The target is the DUF3892 domain-containing protein from Corynebacterium phocae.

Target sequence: MHMKNMTGNTTNWAADLIEGDTQQGRIVSIQRPEGHLVRAKIGGKTHEMTSEKGQAFNMDTITDWVRTLPAQ

Starting minibinder sequence: NNSSIFKAIREFGPVIDAVLDIFTTIVRANPGMSRKGKKRLKRTFVRRMVRLLKRYSKASDATIDQLGDLVAELSDAIIDDIDSQ

All structures and binding effects here are computed estimates that only experiments could confirm.

The first candidate changes binder Leu74 to Gln, and the predicted consequence is greatly weakened binding. Leu74, in helix 4, rests against the target's strand residues Asn12, Val28 and Ile30, whereas the Gln variant has no reliable bound arrangement. A polar amide probably suits this largely nonpolar patch poorly. The starting design remains the running best.

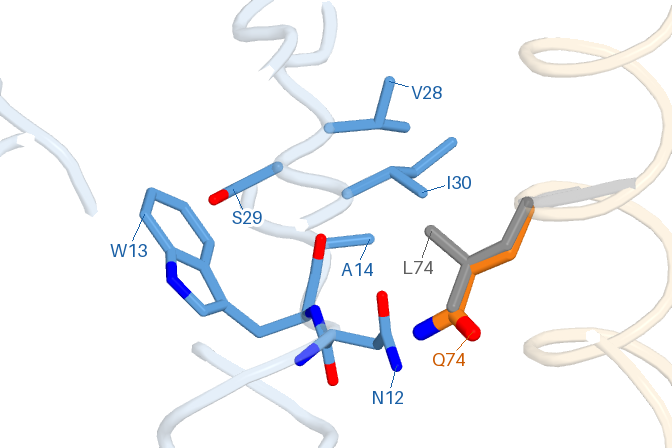
Binder Leu74 to Gln, laid onto the earlier pose, with the old side chain gray, the new one orange and target residues, including Asn12, Val28 and Ile30, blue. These views use one predicted model apiece and draw its polar contacts as dashes; only those that persist from model to model count as bonds in the text.

If binder Glu73 were changed to Tyr, binding would probably be severely compromised. Glu73, also in helix 4, forms a salt bridge with target Arg26 and leans on Val28. With Tyr, the binder's placement becomes uncertain, plausibly because a neutral ring cannot replace the charge pairing. Glu73 stays.

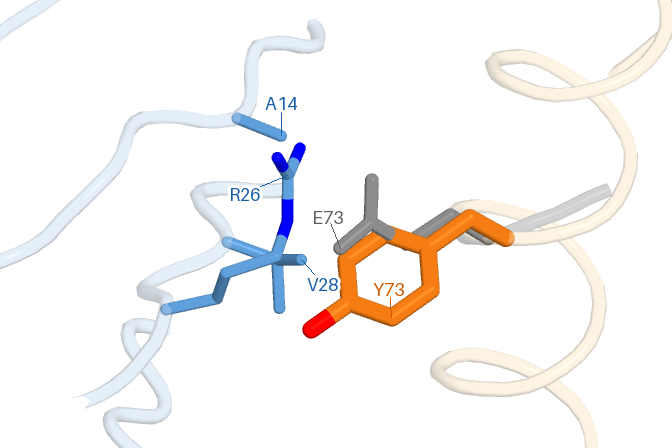
Binder Glu73 to Tyr, with target Ala14, Arg26 and Val28.

The binder's Leu70 to Tyr variant is expected to lose much of its affinity for the target. Leu70 reaches from helix 4 to Thr7 in a target loop, and the variant cannot be placed with confidence. The larger, more polar side chain may not fit where leucine does, and it is set aside.

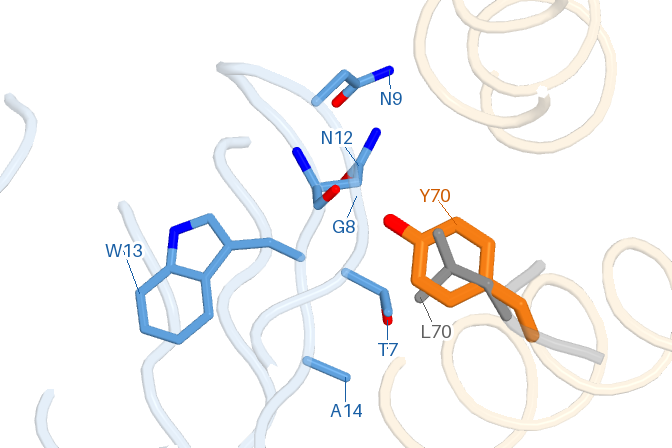
Binder Leu70 to Tyr, near target Thr7, Trp13 and Ala14.

The predicted consequence of changing binder Glu73 to Arg is much weaker binding. No dependable complex emerges, but the chemistry suggests a cause: the mutation removes the acidic partner of target Arg26 and puts another positive charge beside it. The running best is unchanged.

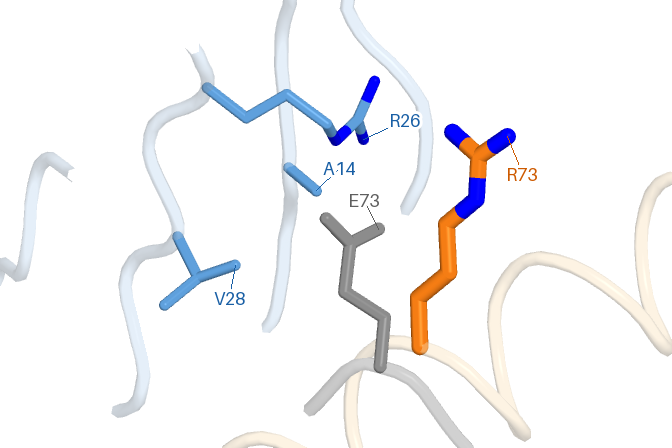
Binder Glu73 to Arg, with target Ala14, Arg26 and Val28.

Were binder Leu70 changed to Gln, binding would probably suffer badly. The contact with target Thr7 again gives way to an uncertain pose. Since both a bulky ring and a flexible amide fare poorly, leucine's particular nonpolar shape seems to matter, and Leu70 is kept.

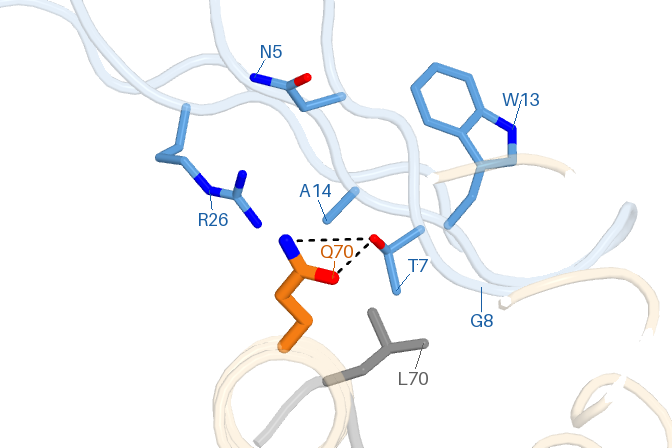
Binder Leu70 to Gln, near target Thr7, Ala14 and Arg26.

The binder's Leu20 to Glu variant is predicted to lose a great deal of affinity. Leu20, in helix 2, lies against target Asn12, while the variant's contacts cannot be assigned reliably. A carboxylate is costly to remove from water without a compensating partner, which may be the difficulty here. The starting design still stands.

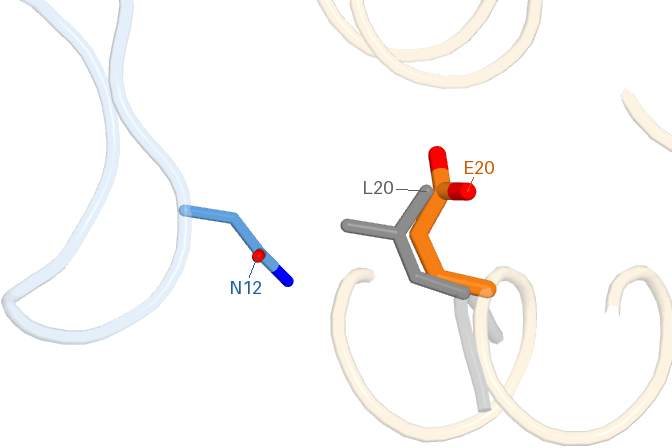
Binder Leu20 to Glu, beside target Asn12.

Changing binder Gly13 to Ala strengthens predicted binding. This helix 2 position keeps its backbone hydrogen bond to target Asn9, and the new methyl group now nestles against that same residue. Alanine also favors a helix more than glycine does, so both packing and a steadier backbone may contribute. Ala13 joins the running best.

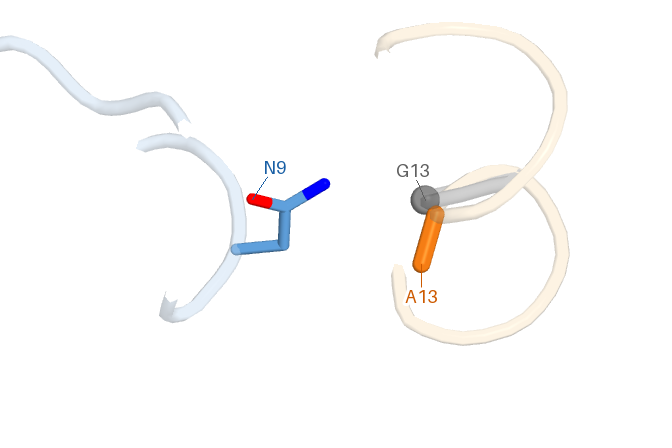
Binder Gly13 to Ala, beside target Asn9.

If binder Asn2 were changed to Trp, binding would probably improve. Asn2, in helix 1, only grazes target Met3, Lys4 and Asn5, whereas Trp2 settles against Met59 in a target helix. Elsewhere, binder Phe6 gains contact with target Thr7 and Gly8, and binder Leu70 with target Ala14. The broad indole ring suits methionine's nonpolar side chain and may help seat the whole helix. Trp2 is carried forward with Ala13.

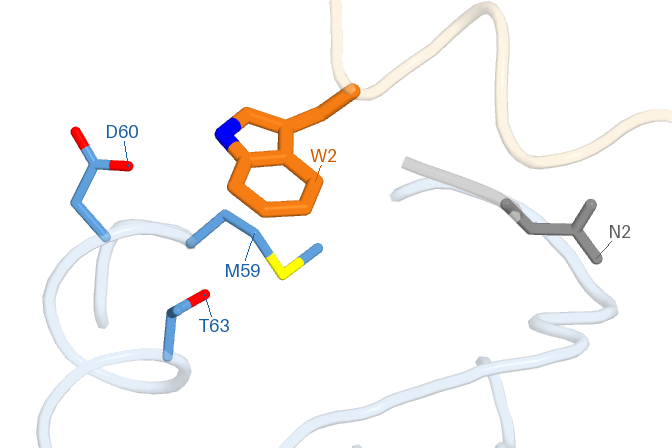
Binder Asn2 to Trp, with the old binder laid onto the new pose, near target Met59, Asp60 and Thr63.

The binder's Phe6 to Val variant is expected to lose affinity. From helix 1, Phe6 spreads across the target loop from Met6 to Thr10 and also meets Trp13, but Val merely brushes Thr10. Binder Trp2 picks up contact with target Trp13, apparently too little to make up for the missing ring. Phe6 stays.

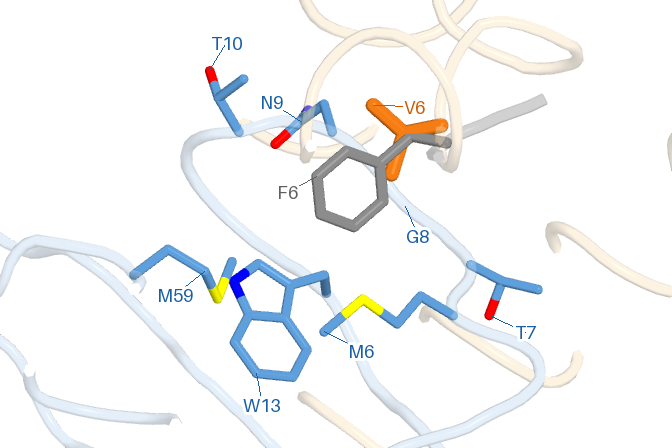
Binder Phe6 to Val, with target Met6 through Thr10, Trp13 and Met59.

The computed consequence of changing binder Leu74 to Phe is weakened binding. Phe still touches target Asn12, Val28 and Ile30, and adds Trp13. However, binder Leu70 loses target Ala14, and the salt bridge to target Arg39 passes from binder Asp81 to Asp80. These shifts suggest that the larger ring nudges helix 4 out of its preferred position. Leu74 is retained.

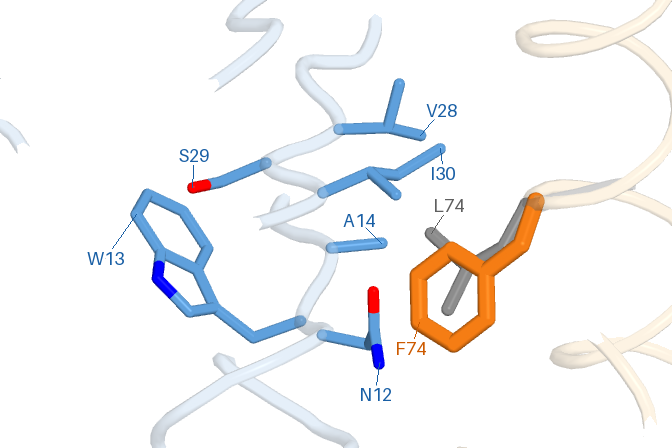
Binder Leu74 to Phe, with target Asn12, Trp13, Val28 and Ile30.

If binder Ala77 were changed to Asp, binding would probably be heavily compromised. This helix 4 position keeps its backbone hydrogen bond to target Arg39, gains salt bridges to Arg39 and Lys41, and touches Val28, while binder Leu70 loses target Ala14. These contacts do not explain so large a loss. One possibility is the cost of partly burying a charge near the binder's own Asp80 and Asp81. Ala77 stays.

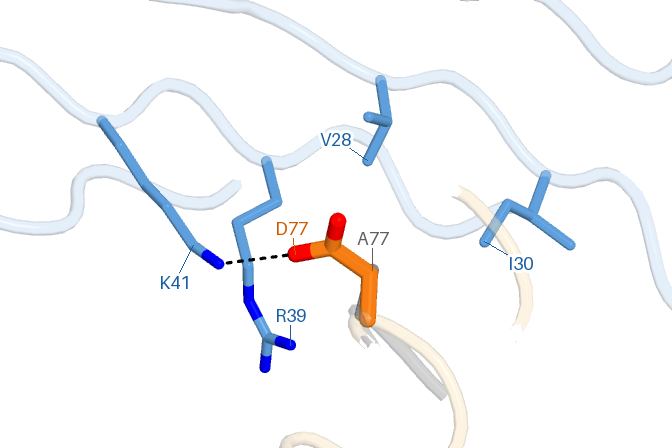
Binder Ala77 to Asp, with target Val28, Ile30, Arg39 and Lys41.

The binder's Glu73 to Met variant is predicted to lose affinity sharply. Methionine could in principle cover target Val28 as Glu does, but it offers Arg26 no opposite charge, which may be why no trustworthy pose appears. The mutation is dropped.

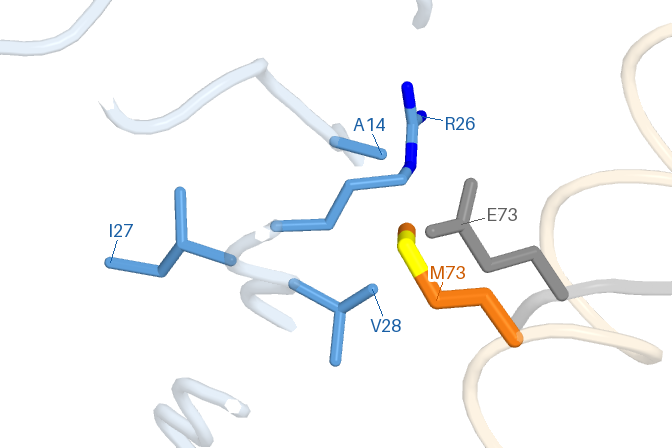
Binder Glu73 to Met, with target Ala14, Arg26, Ile27 and Val28.

Changing binder Leu74 to Val greatly weakens modelled binding. Leucine's fit against target Asn12, Val28 and Ile30 gives way to a poorly defined complex. Valine is nonpolar too, but shorter and less suited to a helix. Together with Gln and Phe, it suggests that this site selects for size and shape as well as hydrophobicity. Leu74 remains.

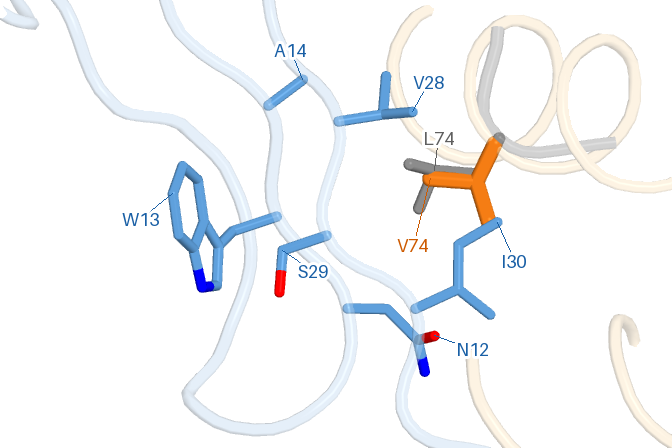
Binder Leu74 to Val, with target Asn12, Val28 and Ile30.

Were binder Glu73 changed to Leu, binding would probably be far poorer. Leu keeps the contact with target Val28 but loses the salt bridge to Arg26. This supports the inference that negative charge, also missing from Tyr, Arg and Met, is what the position needs. Glu73 is kept.

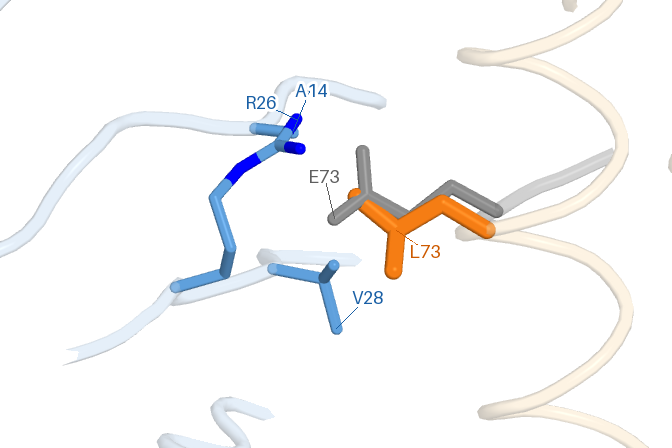
Binder Glu73 to Leu, with target Ala14, Arg26 and Val28.

The binder's Ile9 to Leu variant is expected to gain affinity. In the running best, this loop residue sits against target Gly8, while Leu only skims Thr7 and Gly8. New hydrogen bonds form from binder Asp17 to target Thr11 and from binder Gln66 to target Thr7, although binder Leu70 loses target Ala14. The benefit may therefore be indirect, with the differently branched side chain letting other residues meet the target loop more favorably. Leu9 joins Trp2 and Ala13 in the running best.

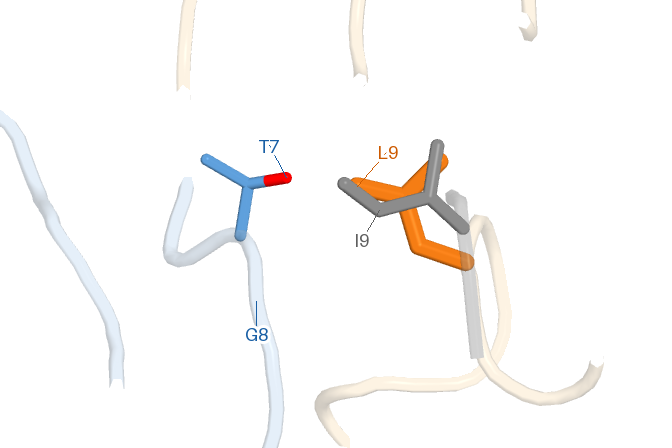
Binder Ile9 to Leu, with target Thr7 and Gly8.

The predicted consequence of changing binder Lys39 to Tyr is essentially preserved binding. Neither side chain at this helix 3 position makes a lasting contact with the target, which likely explains the indifference. The mutation is not carried forward.

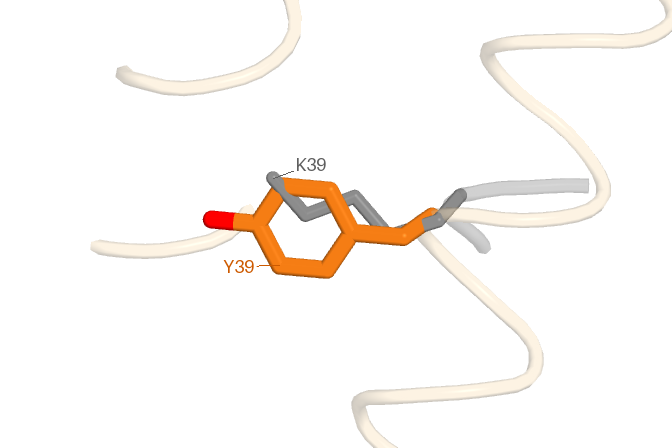
Binder Lys39 to Tyr, with no target residue near enough to draw.

If binder Ile5 were changed to Ala, binding would probably be about the same. Both side chains reach target Met6 from helix 1, although binder Ala13 no longer nestles against target Asn9 in this candidate. Isoleucine's extra bulk seems dispensable, but removing it brings no clear gain, so Ile5 stays.

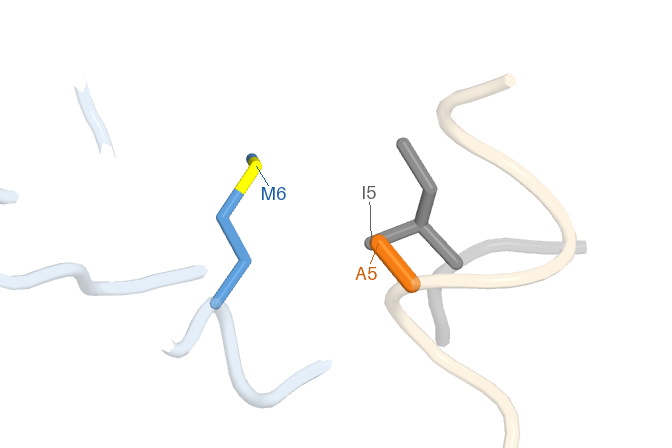
Binder Ile5 to Ala, beside target Met6.

The best design overall carries Asn2 to Trp, Ile9 to Leu and Gly13 to Ala. It is predicted to bind far better than the starting design, and its interface is modelled with confidence.

Final sequence: NWSSIFKALREFAPVIDAVLDIFTTIVRANPGMSRKGKKRLKRTFVRRMVRLLKRYSKASDATIDQLGDLVAELSDAIIDDIDSQ

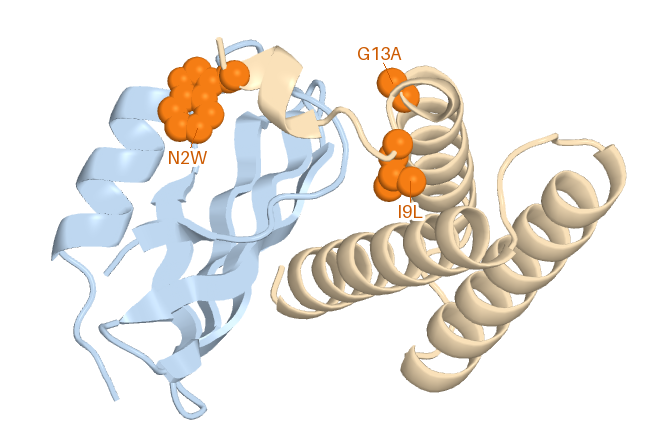
The final complex, with the target pale blue, the binder pale orange and the mutated side chains Trp2, Leu9 and Ala13 as orange spheres.

Against this target, the predictions favor a binder that holds both the loop from Met6 to Thr11 and the neighboring strands. On the loop side, they favor large aromatics in helix 1, with binder Trp2 against target Met6 and Met59, and binder Phe6 across the loop and target Trp13. They also prefer Leu to Ile at binder position 9, and Ala to Gly at position 13, beside target Asn9. Binder Asp17 and Gln66 supply hydrogen bonds, though neither is tested by mutation.

Along helices 2 and 4, the predictions favor leucine at binder positions 20, 70 and 74, an acidic Glu73 facing target Arg26, and a small, neutral Ala77. Binder Arg28, Asp80 and Asp81 add salt bridges whose importance is also untested. The changes to avoid are removing the negative charge at 73, introducing one at 20 or 77, shrinking Phe6, and altering the size or polarity of Leu70 or Leu74, even when the replacement appears to add contacts.